# Mutating a minibinder against a Nitrospinota peroxidase

The starting design was a 69-residue minibinder that lay with its second helix against a peroxidase from Nitrospinota. All structures and binding effects described here were computed rather than measured.

Target sequence: MKENRMPRIEPVEIDQASPRVKNLYREVENNLGTVPNMIRTMAHAPVVAEAYVSFWNLIGQGVLPATLREQISLYVAESNGCTYCVSAHCAISKASGLRDEEVRDGRLGQSPNAKTNSALKFVGRILETRGKVTTQEVTAVRNAGYTDEEITEIIALVAFVIFSNYFNNATGTVNDFPKAGALATN

Starting binder: GPFRLVRMSPALASELGDRVAALLRARGEEPSDDYARFLAFSLYSSFVNETGSTDLDEFTAFASRRFDN

Modelled complex:
């Protein structure tokens, strides 16, 4: 175990957790095999941890392919400098079948697949404008073949990833995933 | 629809975690137990959804292919 910086907010330990939080931890462990440090930190406010887990579960049942969700998540996390989130999504991306080059491209907000690249460009505009994209930008992603249902999920996913990025950056969450490699050796 | 989360017993999760940890160690990694279990859940859910199989040796082959891509 390598020594990491102390977080600004310590995780809630199971033996100090309320019954509500203990039940949440059991559910998360039963479905993920572990309770990530981000969830243990959110658990100081049980409704926050429950909302995150619920949103994560529901968005995973949506219409976006898992690979696209991970590419978006990598891009948003990289753009916000959340090394915890980049590391977690690199791990999830490998399990979802993304190749290393696709992970690298996702972190850079690009893809050689034209349809995927159009979604990532749209995500980039959401990030740059703080959601104030133009009609033309929405039309472009629609013309690339995305339905309004898919576009709705893309927008929601961007905001959901930002939530975890800001939470982990603000609290200094200790990384419990393998550290993601650098994008470039400059 | 056909895509579903697969629930795992603690015993199954531990077995899948051990298999994933072994695959990662063979590739020069030193995963924690928690990380190996986290990956095992994601991989097993994908495996069941994509193949309809629950066979552990087939899962191990599937996971190995994912790590080699």
């Amino acid at each position: 175990m390598k020594e990491n910086r102390m977080p600004r907010i310590e995780p809630v330990e199971i033996d100090q957790a309320s019954p509500r939080v203990k039940n949440l931890y059991r559910e998360v462990e039963n479905n993920l095999g572990t309770v990530p440090n981000m969830i243990r930190t959110m658990a100081h406010a049980p409704v926050v941890a429950e909302a995150y887990v619920s949103f994560w579960n529901l968005i995973g049942q949506g219409v976006l392919p898992a690979t696209l969700r991970e590419q978006i998540s990598l891009y948003v996390a990289e753009s916000n400098g959340c090394t915890y989130c980049v590391s977690a999504h690199c791990a999830i991306s490998k399990a979802s079948g993304l190749r290393d080059e696709e992970v690298r491209d996702g972190r850079l907000g690009q893809s050689p697949n034209a349809k995927t690249n159009s979604a990532l460009k749209f995500v980039g505009r959401i990030l740059e404008t703080r959601g104030k994209v133009t009609t033309q930008e929405v039309t472009a992603v629609r013309n690339a073949g995305y339905t309004d249902e898919e576009i709705t999920e893309i927008i929601a996913l961007v905001a959901f990833v930002i939530f975890s990025n800001y939470f982990n950056n603000a609290t200094g969450t200790v990384n419990d995933f393998p550290k993601a490699g650098a994008l470039a050796t400059n | 629809g056909p895509f579903r989360l697969v629930r795992m017993s603690p015993a199954l999760a531990s077995e899948l975690g051990d298999r994933v940890a072994a695959l990662l160690r063979a590739r020069g990694e030193e995963p924690s137990d928690d990380y190996a279990r986290f990956l095992a859940f994601s991989l097993y859910s994908s495996f069941v959804n994509e193949t309809g199989s629950t066979d552990l040796d087939e899962f191990t082959a599937f996971a190995s292919r994912r790590f080699d891509n």

On binder helix 2, Phe38 sat among target Leu32, Thr34, Ile92 and Phe177. Binder Asp34, Arg37 and Phe41 lined the target stretch from Asn31 to Thr34. Binder Tyr35 met target Ala91 and Pro178, while binder Leu39 and Leu43 rested on target Ala95. Near the binder's C-terminus, Arg66 and Asn69 hydrogen-bonded to the target backbone at Ala95 and Gly97, respectively.

Each trial was compared with the reference, meaning the best design up to that point.

## Trial 1: Phe41Tyr and Arg66Met

In the Phe41Tyr and Arg66Met variant, predicted recognition of the target was poorer. Phe41 had touched target Asn31 and Leu32, and Arg66, on helix 3, had donated a hydrogen bond that a methionine side chain cannot. The variant could not be placed reliably, and neither mutation could be blamed alone.

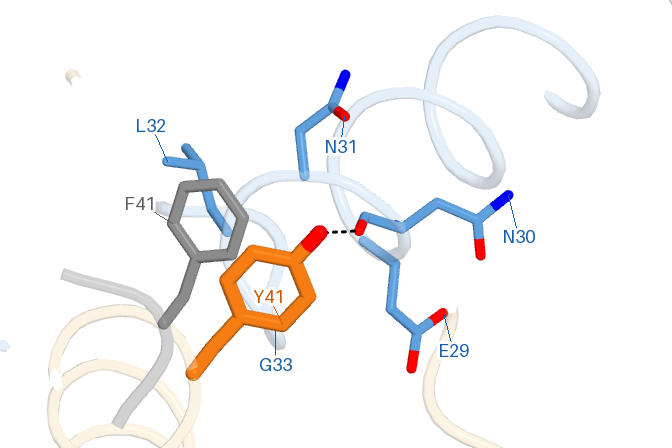
Phe41Tyr beside target Asn31 and Leu32, with the old side chain gray, the new one orange and target residues blue. These views use one predicted model apiece and draw its polar contacts as dashes; only those that persist from model to model count as bonds in the text.

## Trial 2: Arg7Leu and Arg37His

Carrying Arg7Leu and Arg37His, the binder was predicted to attach with about equal firmness. In a binder loop, Arg7 had grazed target Asn31, whereas Leu7 rested on Asn30. His37 kept the arginine's contact with target Gly33, which may explain why little changed.

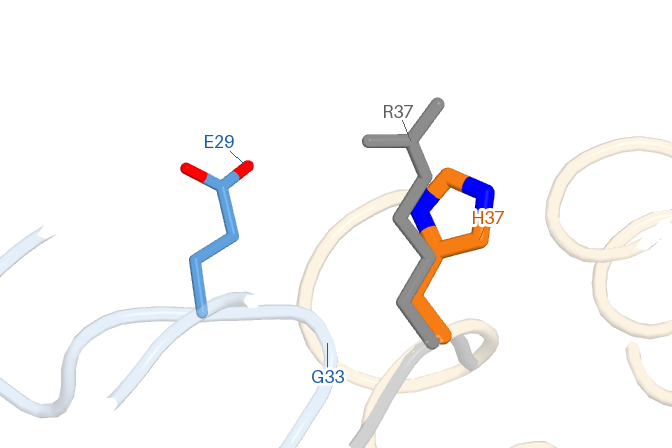
Arg37His near target Glu29 and Gly33.

## Trial 3: Phe38Trp

The bottom line on Phe38Trp was poorer predicted binding. Phe38 had occupied the largely hydrophobic pocket around target Leu32, Ile92 and Phe177. No dependable pose emerged with tryptophan, whose larger ring may not have fitted.

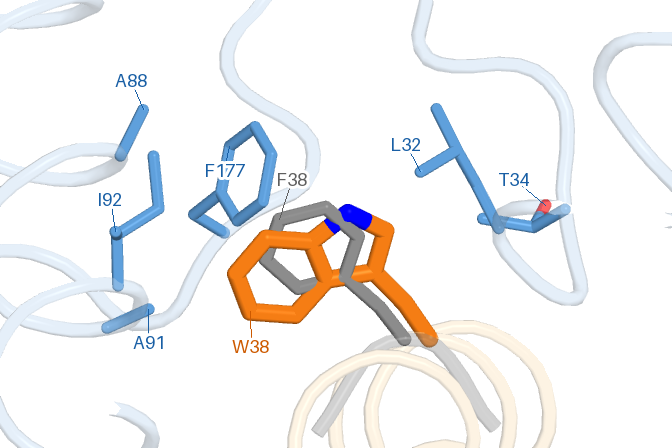
Phe38Trp among target Leu32, Thr34, Ile92 and Phe177.

## Trial 4: Phe41Thr

The Phe41Thr variant was expected to bind about as well as the reference. Threonine gave up the contact with target Asn31 but still reached Leu32, suggesting that an aromatic ring was dispensable here.

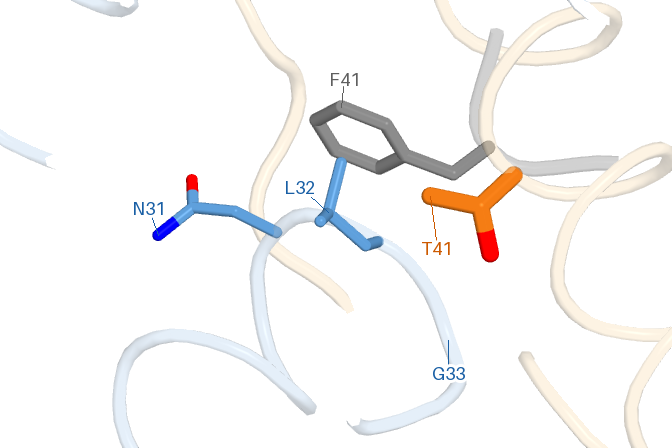
Phe41Thr beside target Asn31, Leu32 and Gly33.

## Trial 5: Ser42Met

As a variant of the reference, Ser42Met was a stronger predicted binder. Serine, on helix 2, had only brushed target Ala95, while methionine reached Trp56 and Ile92. Its long, flexible side chain plausibly covered nonpolar surface that serine could not. Binder Ser46 also gained a hydrogen bond to the target backbone at Ala95. Ser42Met was carried forward.

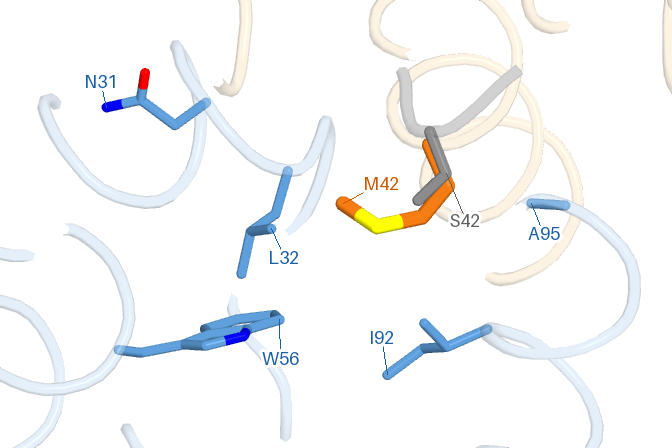
Ser42Met with target Leu32, Trp56, Ile92 and Ala95.

## Trial 6: Pro2Leu

With Pro2Leu, computed affinity stayed roughly put. The loop proline had skimmed target Gly60 and Gly62, and leucine found no lasting partner. Elsewhere, binder Asp34 gained a hydrogen bond to target Thr34, while binder Arg7 lost a salt bridge to target Glu27. The reference kept Pro2.

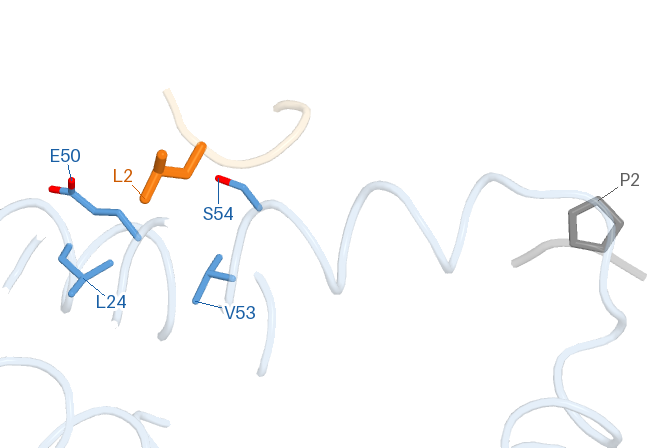
Pro2Leu near target Leu24, Glu50, Val53 and Ser54, with the old binder laid onto the new pose.

## Trial 7: Phe67Ile

In the Phe67Ile variant, modelled recognition of the target was better. On helix 3, Phe67 had leaned on target Lys94, which isoleucine scarcely reached. Binder Tyr35 also lost its contact with target Ala91, but binder Asn69 gained a backbone-to-backbone hydrogen bond with target Asp100. The smaller side chain may have let the C-terminus settle differently. Phe67Ile joined the reference.

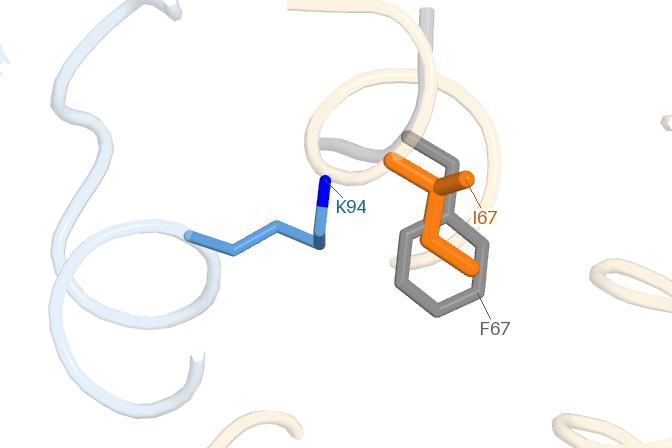
Phe67Ile beside target Lys94.

## Trial 8: Val6Lys and Glu50Asp

Carrying Val6Lys and Glu50Asp, the binder was predicted to attach more firmly. Val6, in a loop, had grazed target Asn30 and Asn31, and Glu50, on helix 2, had grazed target Ser96. Neither replacement held a steady contact, so any benefit was probably indirect. Binder Phe3 gained a contact with target Asn31, while binder Arg7 lost its salt bridge to Glu27. Both mutations were kept.

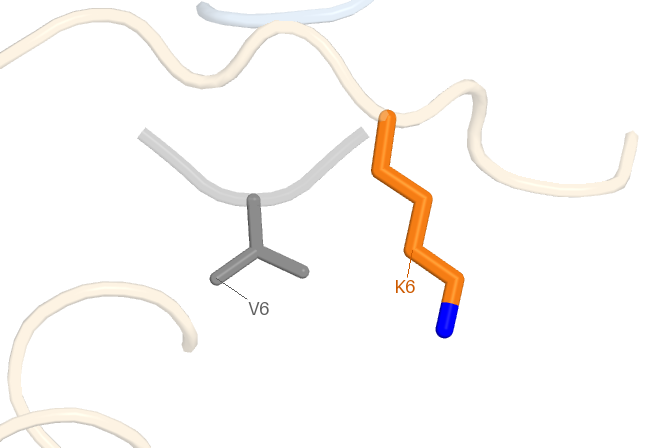
Val6Lys, with the old binder laid onto the new pose and no target residue close enough to draw.

## Trial 9: Lys6Val

For Lys6Val, the bottom line was poorer computed binding. Lysine had lacked a stable partner, and valine only brushed target Asn30. Binder Phe3 traded its contacts with target Asn31, Val53 and Asn57 for a backbone hydrogen bond to Gly60. Because Asp50 remained, this reversal isolated a benefit from Lys6, though the contacts did not establish why. Lys6 stayed.

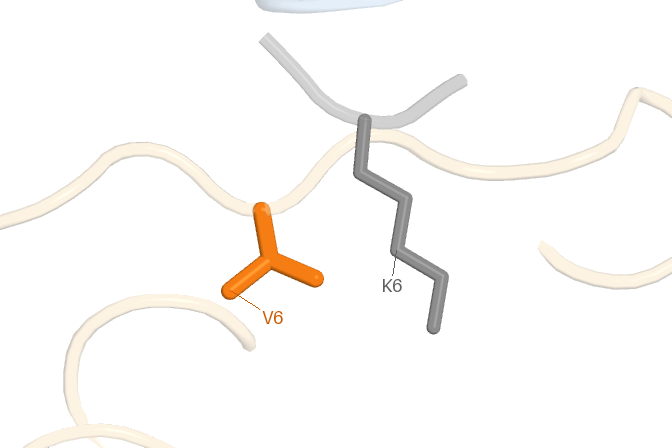
Lys6Val, with the old binder overlaid on the new pose and no target residue within drawing range.

## Trial 10: Leu43Arg

The Leu43Arg variant was expected to bind far less tightly than the reference. Leucine had covered target Ala95, and with arginine the binder's placement became uncertain. An alanine methyl group offers nothing to offset a buried charge, a likely reason for the loss.

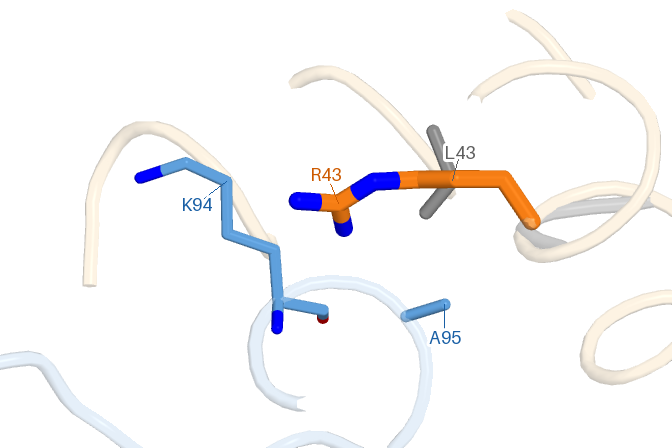
Leu43Arg near target Lys94 and Ala95, with the variant laid onto the earlier design's pose.

## Trial 11: Arg37Lys and Phe38Thr

The variant with Arg37Lys and Phe38Thr was a far weaker predicted binder. In the reference, Arg37 hydrogen-bonded to the backbone of target Gly33 and Phe38 filled its pocket. The variant gave no trustworthy pose. Small, polar threonine probably left the pocket underfilled, but the lysine may also have contributed.

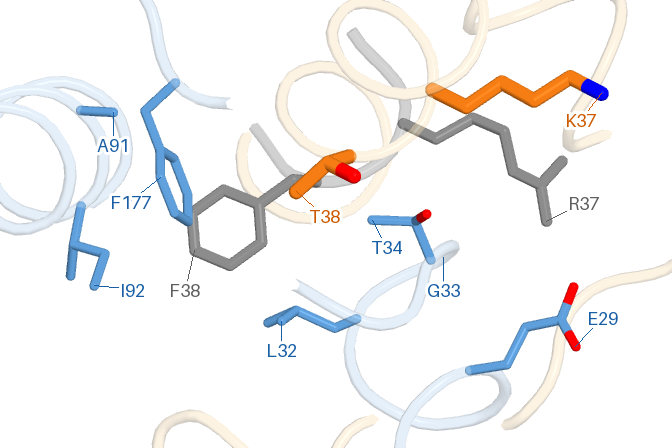
Arg37Lys and Phe38Thr with target Leu32, Gly33, Thr34, Ile92 and Phe177.

## Trial 12: Arg37Trp

With Arg37Trp, predicted affinity fell sharply. Tryptophan lost the hydrogen bond to target Gly33 and made only glancing contact with it and Leu32. Since histidine had been tolerated in an earlier background, alongside Arg7Leu, poor fit of the bulky ring seemed likelier than a strict need for arginine.

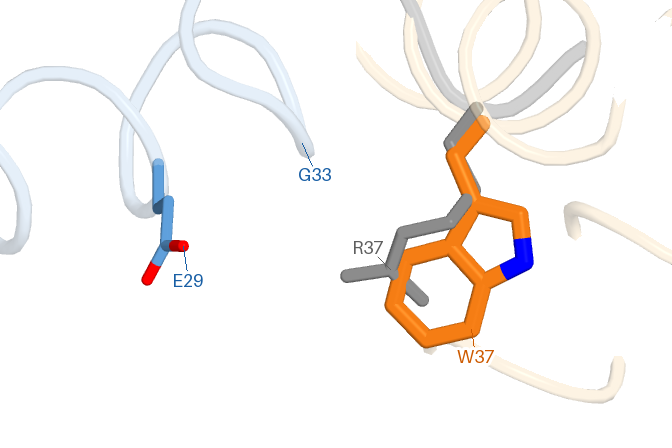
Arg37Trp near target Glu29 and Gly33.

## Trial 13: Phe41Ala and Asn69Gln

In the Phe41Ala and Asn69Gln variant, predicted recognition was essentially intact. Phe41 had spanned target Asn30 to Gly33, whereas alanine touched only Leu32. Gln69 stayed against target Arg99 but lost the hydrogen bonds to Gly97 and Asp100. Binder Phe3 shifted much as in trial 9, this time without a net penalty. Neither mutation was adopted.

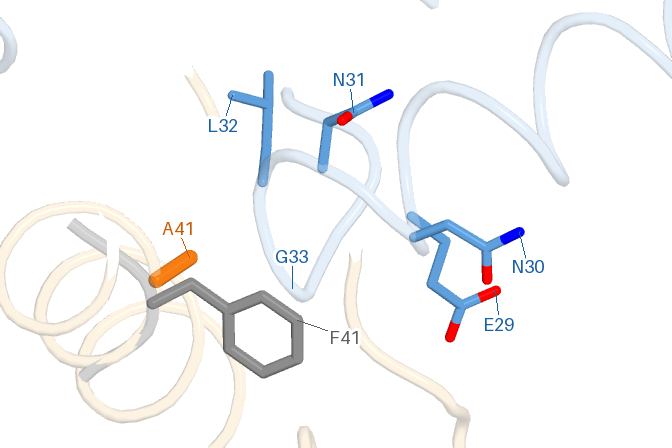
Phe41Ala beside target Glu29 through Gly33.

## Trial 14: Leu39Phe and Phe41Ala

Carrying Leu39Phe and Phe41Ala, the binder was expected to hold on about as firmly as the reference. Leu39 had lightly touched target Ala91 and Lys94, while phenylalanine lay against both and Ala95. Ala41 again kept only target Leu32. The added contacts brought no net advantage, and the reference stood.

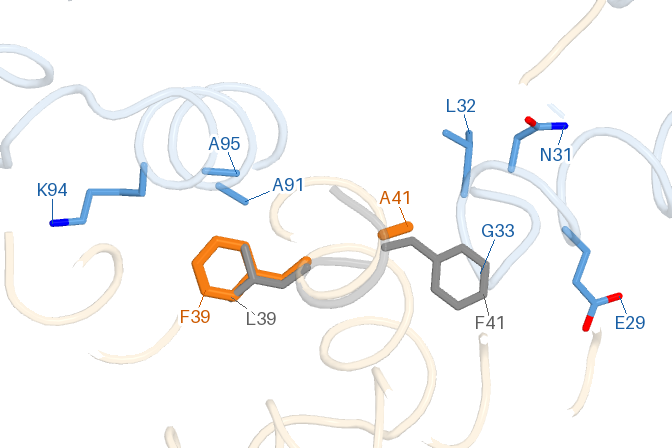
Leu39Phe and Phe41Ala with target Leu32, Ala91, Lys94 and Ala95.

## Trial 15: Arg66Ala

The bottom line on Arg66Ala was poorer modelled binding. Alanine lost the hydrogen bond to target Ala95 and the contact with Gly97, and merely grazed Lys94. Arginine's reach and hydrogen-bond donors therefore appeared useful, consistent with trial 1.

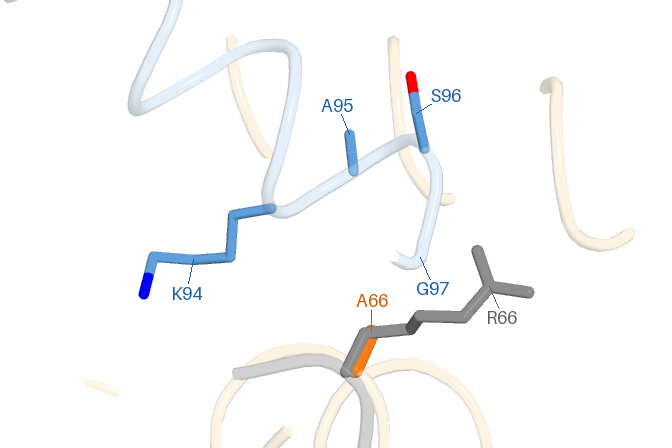
Arg66Ala beside target Lys94 through Gly97.

## The final design

The best design carried Val6Lys, Ser42Met, Glu50Asp and Phe67Ile, and its predicted binding ranked far above that of the start.

Final binder: GPFRLKRMSPALASELGDRVAALLRARGEEPSDDYARFLAFMLYSSFVNDTGSTDLDEFTAFASRRIDN

Its interface was modelled with confidence. Met42 now lay against target Leu32, while binder Phe3 covered target Asn31, Leu32, Val53, Trp56 and Asn57.

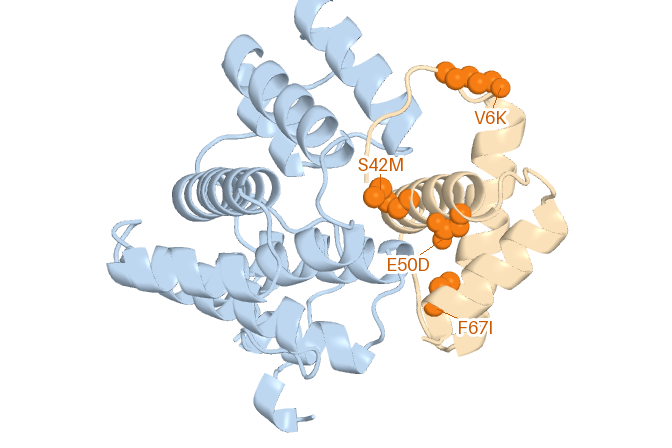
The final complex, with the target pale blue, the binder pale orange and side chains that differ from the start as orange spheres.

## What this target wants from a binder

The predictions favored a nonpolar face on binder helix 2: phenylalanine at 38 in the pocket of target Leu32, Thr34, Ile92 and Phe177, methionine at 42 nearby, and leucine at 43 over target Ala95. On either side, they favored arginines at 37 and 66 reaching the target backbone at Gly33 and Ala95, although histidine was tolerated at 37. Binder Lys6 and Ile67 were preferred despite little direct contact, and Asp50 was never tested alone. Position 41 accepted small side chains that still touched target Leu32.

The changes to avoid, by these predictions, were tryptophan at 37 or 38, arginine at 43, removal of the arginine at 66 and, probably, a small polar residue at 38.